A tryptophan flanked by glutamates marks the binding site on the target, a phage gp6-like head-tail connector protein.

Target sequence: MPSVTADQIRKRLGLTAADISDEDVLAFRDEAAAWLSEEIDKTLNAEDCTEAEANAIRNLAAIYCYCKVSGGSAVGLDFSVGDLRVSPNAGKQLEFLKGQVERFIARHKRFGIIFSEAP

Starting minibinder, 64 residues: DDEFDSFIEFLFRLALRTKSIKLLKNLLRFLQRRAREKGYPSSRRYRRYIKRVKRKLRRMERES

Co-folded model of the target and the binder:
Amino acid sequence: MPSVTADQIRKRLGLTAADISDEDVLAFRDEAAAWLSEEIDKTLNAEDCTEAEANAIRNLAAIYCYCKVSGGSAVGLDFSVGDLRVSPNAGKQLEFLKGQVERFIARHKRFGIIFSEAP
Amino acid sequence: DDEFDSFIEFLFRLALRTKSIKLLKNLLRFLQRRAREKGYPSSRRYRRYIKRVKRKLRRMERES
Repeated sequence: MPSVTADQIRKRLGLTAADISDEDVLAFRDEAAAWLSEEIDKTLNAEDCTEAEANAIRNLAAIYCYCKVSGGSAVGLDFSVGDLRVSPNAGKQLEFLKGQVERFIARHKRFGIIFSEAP
Repeated sequence: DDEFDSFIEFLFRLALRTKSIKLLKNLLRFLQRRAREKGYPSSRRYRRYIKRVKRKLRRMERES
């Protein structure tokens, strides 16, 4: 049974519990599921979903977590760190996660969404 | 050139449909900071999106 956990989400971008609490991560998880549900016109349950759905929710929630953590830092870019922010590849990581979310949406929004009576 | 980062556009789409005031505030703060770093504030596309997001946030706060 695929279930999206806070640790799974943090690991997508190398965040730790010191960077963001379980409460905040799981709130972002549920927001990600809700947003994706509207995009593909299907109710997603982060605690009982397909592997493809779980992956999309994890990736989008991780983006939300990154925006919160990095948005709290001042100009000095003293992002503490799960290392992504001192890495020259942080932008590429985010683009990869976005691309995976967009690919999921494209696959599930087309004819399959319209013609499918079952998820 | 309007190097309107596709990641930034994606975040705007997220912000415009969320029902969470907390998430919307976080995204708006991030978007405004990133736009300053990238020099986007003169972009008409950016200003249009920011205006819509701010208007949405005010509406949601009145309703909560």

Target W35 lies beside a hydrophobic surface that includes L60, Y64 and C67, with E31, E38 and E39 along its edge. The binder covers this site with its first two helices and the loop between them. All structures and changes in binding described here are computational predictions, not measurements.

## Variant 1

In S6->Y/K19->Y, tyrosines replace a serine hydrogen-bonded to target K98 and a loop lysine that grazes target E31 and E38. The pair sharply reduces predicted affinity. No reliable binding mode emerges, perhaps because one or both rings are too bulky.

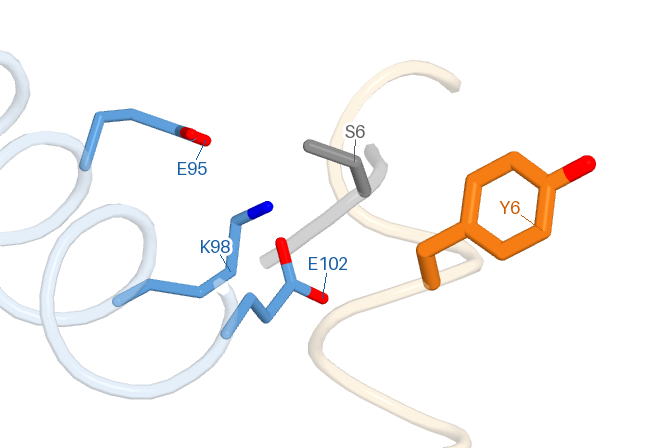
S6->Y overlaid on the earlier pose, with the old side chain gray, the new one orange and target E95, K98 and E102 blue. In every panel, a dashed line is a polar contact in that particular model; a bond that most other predictions lack is treated as absent in the text.

## Variant 2

Here D5->E/F10->H/L14->G is examined. Binder D5 has no stable partner, F10 rests on target L60, K98, V101 and E102, and L14 on target W35, L60 and Y64. Predicted binding is greatly diminished. Placement becomes uncertain, plausibly because helix 1 gives up so much hydrophobic surface.

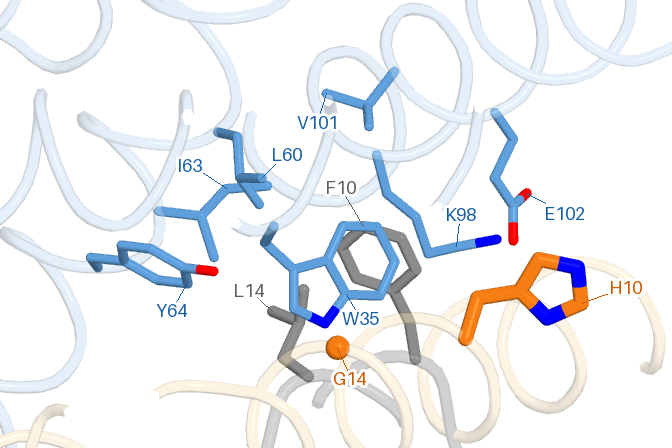
F10->H/L14->G overlaid on the earlier pose, with target W35, L60, Y64 and V101.

## Variant 3

F7->L/K19->R/N26->H replaces a phenylalanine lying against target I63, L94 and K98, the lysine near target E31 and E38, and an asparagine touching target K68. The model says the interface strengthens, and all three replacements are carried forward. L7 trades target I63 for E95, R19 only brushes target E31, and H26 adds target F28. That added ring contact may help, though its effect is not isolated.

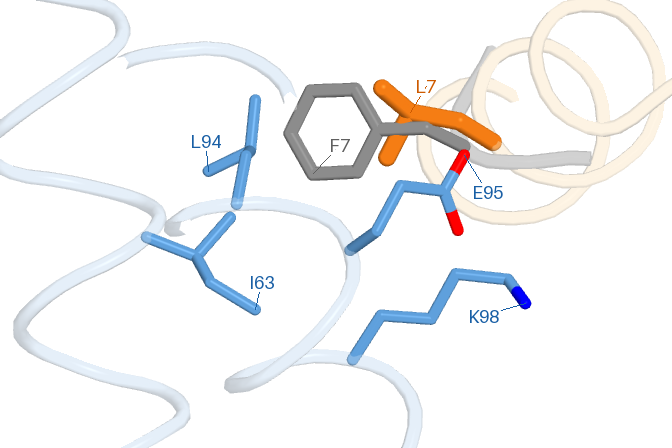
F7->L with target I63, L94, E95 and K98.

## Variant 4

E3->L/R19->S/R33->Y alters light contacts with target E95 and E31, and an arginine hydrogen-bonded to target S73 and the S70 backbone. This binder is predicted to stick less well than the best design so far. L3 meets target G91, K92 and E95, S19 disengages, and Y33 lies on target A74. The new packing probably fails to repay the lost hydrogen bonds.

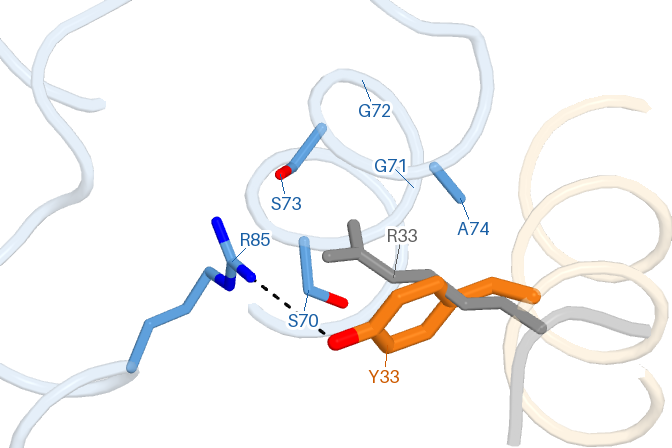
R33->Y with target S70 through A74 and R85.

## Variant 5

F10->I/R19->K/R29->M changes the ring over target L60 and V101, and arginines touching target E31 lightly and G71 more closely. These replacements greatly reduce computed affinity. No dependable pose remains; branched isoleucine may be unable to fill the ring's space.

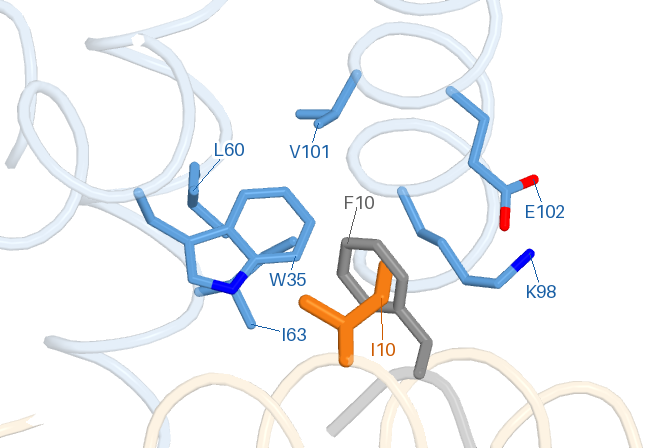
F10->I with target L60, K98, V101 and E102.

## Variant 6

L14->R/L27->F concerns two leucines, the first against target W35, L60 and Y64, the second against target C67. Modelled binding is severely diminished. The binder finds no clear position, possibly because a charge enters a hydrophobic patch or the larger ring crowds the interface.

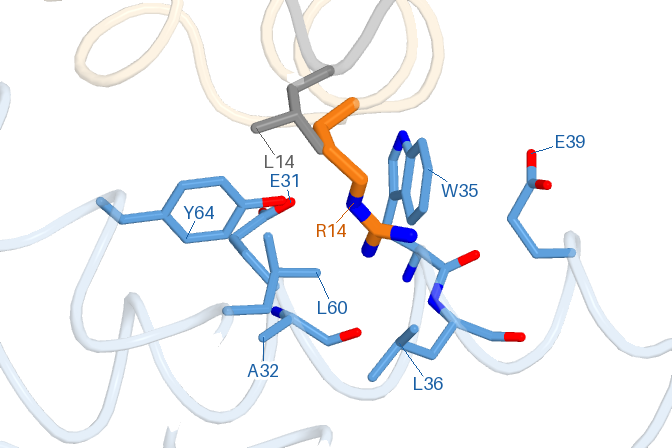
L14->R overlaid on the earlier pose, with target W35, L60 and Y64.

## Variant 7

T18->V/S64->Q replaces a loop threonine hydrogen-bonded to target E31 and a terminal serine with no lasting contact. The model reports a stronger interface, and both replacements are kept. V18 only skims target E31, and Q64 stays free. Binder L27 gains target Y64, while binder F10 and S20 lose packing on target E102 and E31, respectively. These contacts do not readily explain the gain.

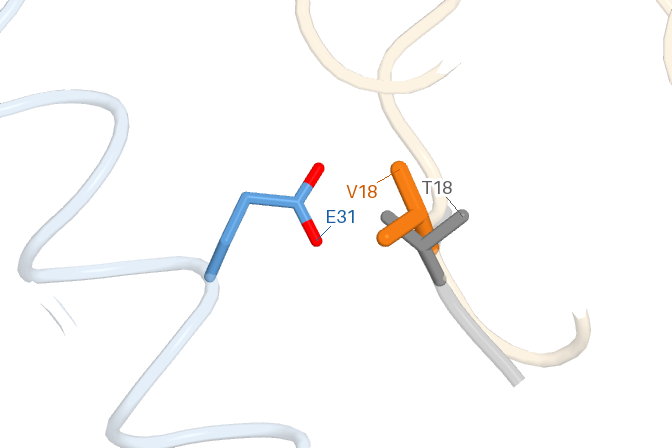
T18->V beside target E31.

## Variant 8

V53->L/R62->A changes two helix 3 residues that do not engage the target. The resulting binder is expected to stick about as well as the best design so far, which is retained. Neither new side chain engages the target either, consistent with the neutral result.

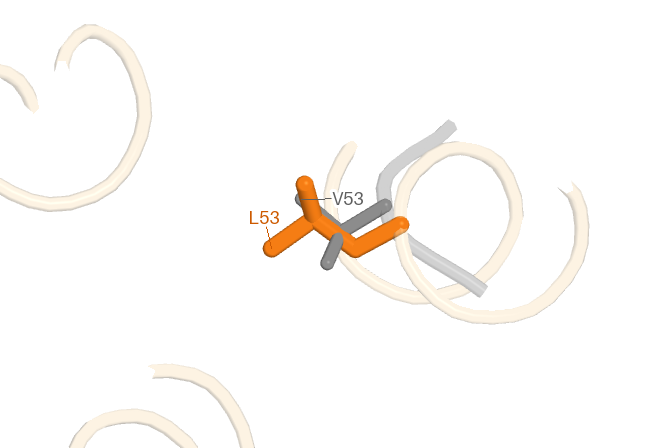
V53->L, with no target residue near enough to draw.

## Variant 9

L7->A/F10->L/S20->N affects a leucine on target L94, E95 and K98, a ring on target L60 and K98, and a serine with a backbone hydrogen bond to target E31. The set strongly reduces predicted affinity. The binder shifts: N20 keeps the bond, but A7 retains only target L94, and L10 only target K98. Smaller side chains probably loosen helix 1, despite new packing elsewhere on target C67 and S70.

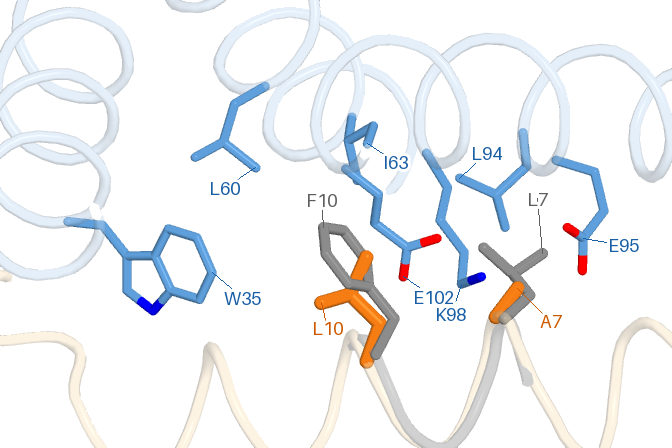
L7->A/F10->L with target L60, L94, E95 and K98.

## Variant 10

Here S6->G/L14->V/I21->L is considered. S6 bonds to target K98, L14 covers target W35, L60 and Y64, and I21 has no regular partner. Computed binding is greatly diminished. Without a trustworthy pose, the contacts cannot identify the cause.

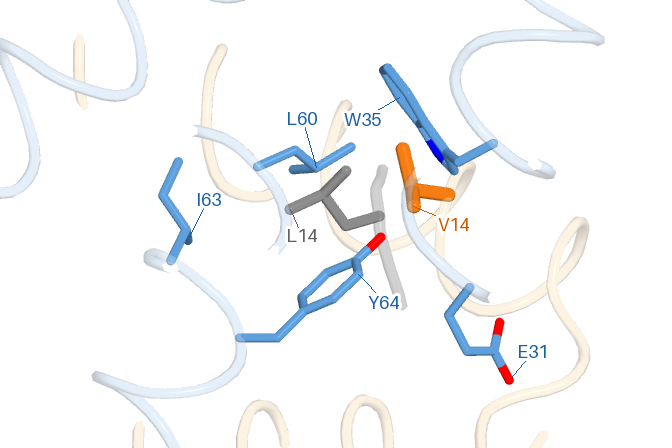
L14->V overlaid on the earlier pose, with target W35, L60 and Y64.

## Variant 11

L14->V/R33->A/E37->Q changes the same leucine, an arginine now against target G72, and a glutamate bonded to the backbone of target A74. According to the model, the interface weakens greatly. The pose moves, V14 misses target L60, A33 only grazes target A74, and Q37 disengages. Binder R17 also loses its salt bridge to target E38. Releasing helix 2 from the target's loop may contribute.

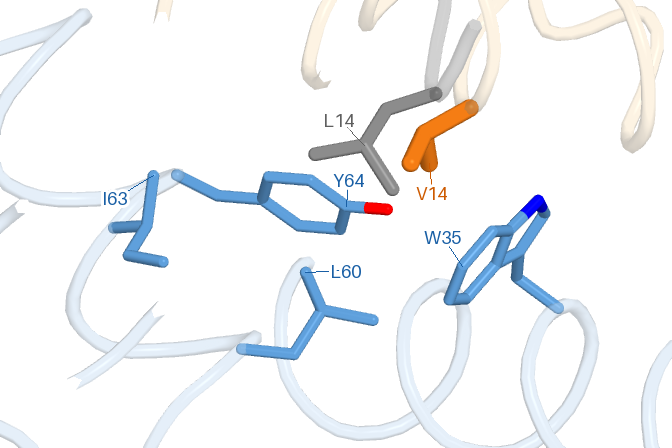
L14->V with target W35, L60, I63 and Y64.

## Variant 12

R19->F/E37->P replaces that glutamate and an arginine that now makes a salt bridge to target E38 and a backbone hydrogen bond to target E31. This binder is predicted to hold far worse than the best design so far. Its placement is unresolved; the salt bridge becomes impossible, and proline may distort helix 2.

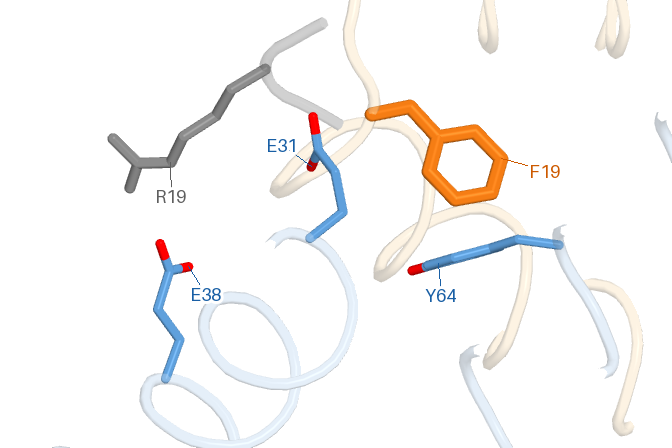
R19->F overlaid on the earlier pose, with target E31, E38 and Y64.

## Variant 13

D1->S/L14->V/S42->G changes two loop residues without stable contacts and the leucine on target W35, L60 and Y64. The combination enhances predicted affinity and is carried forward. V14 gives up target L60 but keeps W35 and Y64, adding a backbone hydrogen bond to W35. Binder F10 regains target E102, while binder L27 leaves target Y64. Valine can therefore fit, suggesting that the losses in variants 10 and 11 depend on the accompanying replacements.

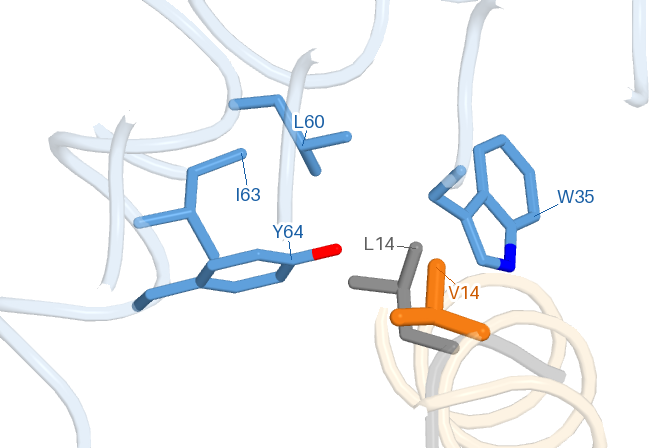
L14->V among target W35, L60, I63 and Y64.

## Variant 14

Next, S6->D/R19->M/E37->L is examined. S6 now bonds to target E95 and K98, R19 engages target E31 and E38, and E37 has no persistent contact. Predicted binding falls steeply. No credible pose results, perhaps because aspartate repels target E95 and methionine cannot pair with target E38.

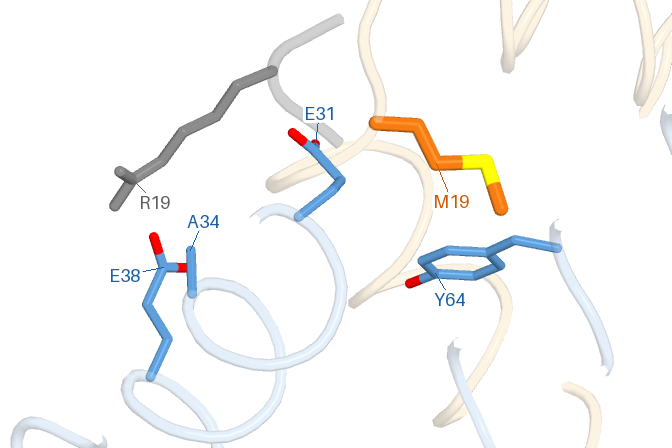
R19->M overlaid on the earlier pose, with target E31, A34 and E38.

## Variant 15

E3->H/R17->K replaces a free glutamate and an arginine that lies on target W35 and forms salt bridges with target E38 and E39. The model finds the interface about as strong, and the variant is not adopted. H3 stays free, K17 keeps only the bridge to target E39, and binder S20 gains packing on target E31. A positive charge may suffice here.

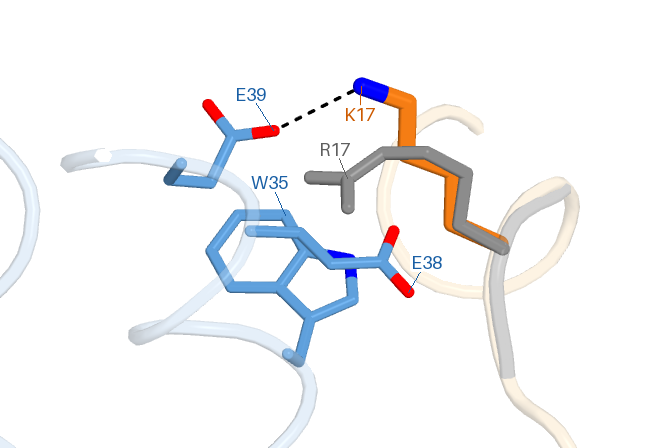
R17->K with target W35, E38 and E39.

## Variant 16

S6->G/A35->G/P41->V changes the serine bonded to target E95 and K98 and two residues off the interface. This binder is expected to stick about as well as the best design so far, which stands. G6 scarcely reaches target K98, and binder R17 loses packing on target E39. The serine's hydrogen bonds thus appear dispensable.

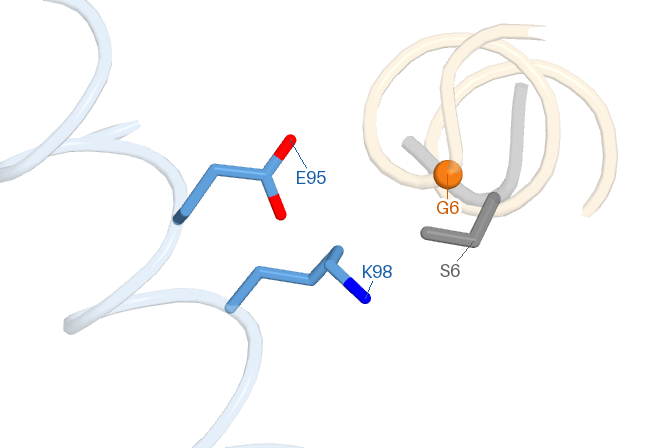
S6->G with target E95 and K98.

## Variant 17

R13->K/L23->E/H26->Q alters an arginine grazing target W35, a leucine against target F28, E31 and Y64, and a histidine on target F28 and K68. The replacements sharply reduce modelled affinity. K13 still grazes the tryptophan, but E23 keeps only target F28, and Q26 only target K68. Lost packing and a negative charge near target E31 are likely causes.

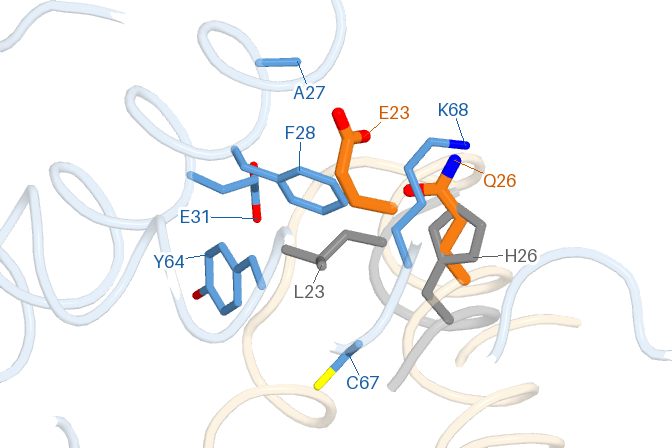
L23->E/H26->Q with target F28, E31, Y64 and K68.

## Variant 18

Here L7->I/R19->M/R33->A is examined. L7 rests on target L94 and K98, R19 engages target E31 and E38, and R33 bonds to the backbone of target G71. Predicted binding is greatly diminished. The binder cannot be placed reliably, plausibly because two polar anchors disappear together.

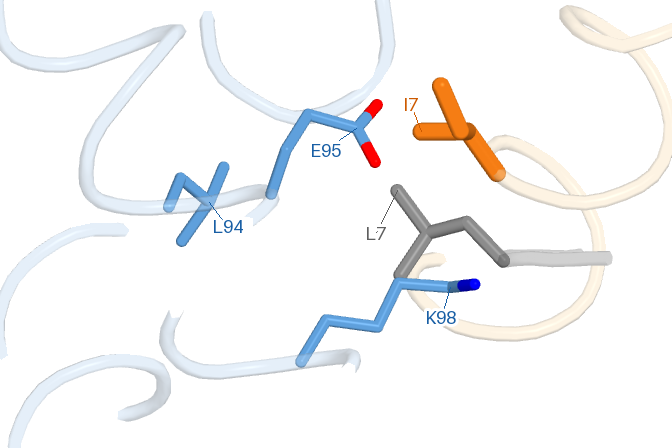
L7->I overlaid on the earlier pose, with target L94, E95 and K98.

## What the target favors

The best design overall is variant 13, which accumulates D1->S/F7->L/L14->V/T18->V/K19->R/N26->H/S42->G/S64->Q. Its interface is modelled with confidence, and its predicted binding is far better than that of the start.

Final sequence: SDEFDSLIEFLFRVALRVRSIKLLKHLLRFLQRRAREKGYPGSRRYRRYIKRVKRKLRRMEREQ

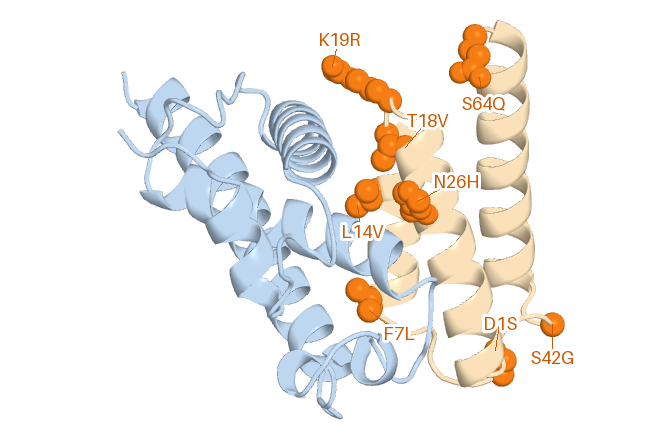
The final complex, with the target pale blue, the binder pale orange and side chains that differ from the start as orange spheres.

The predictions favor a hydrophobic center bordered by positive charges, although replacements come in groups and each position's role is inferred. On binder helix 1, they favor leucine at 7 against target L94, phenylalanine at 10 over target L60 and V101, and valine or leucine at 14 against target W35 and Y64. On helix 2, binder L23 and H26 cover target F28, while binder L27 and F30 cover target C67.

At the rim, the preferred binder has arginine or lysine at 17 and arginine at 19, facing target E39 and E38, and arginine at 33 to reach the backbone around target G71. Position 6 appears to suit a small, uncharged residue. The predictions argue against removing the ring at 10, placing glycine or arginine at 14, introducing an acid at 6 or 23, putting proline in helix 2, or giving up the arginines at 19 and 33.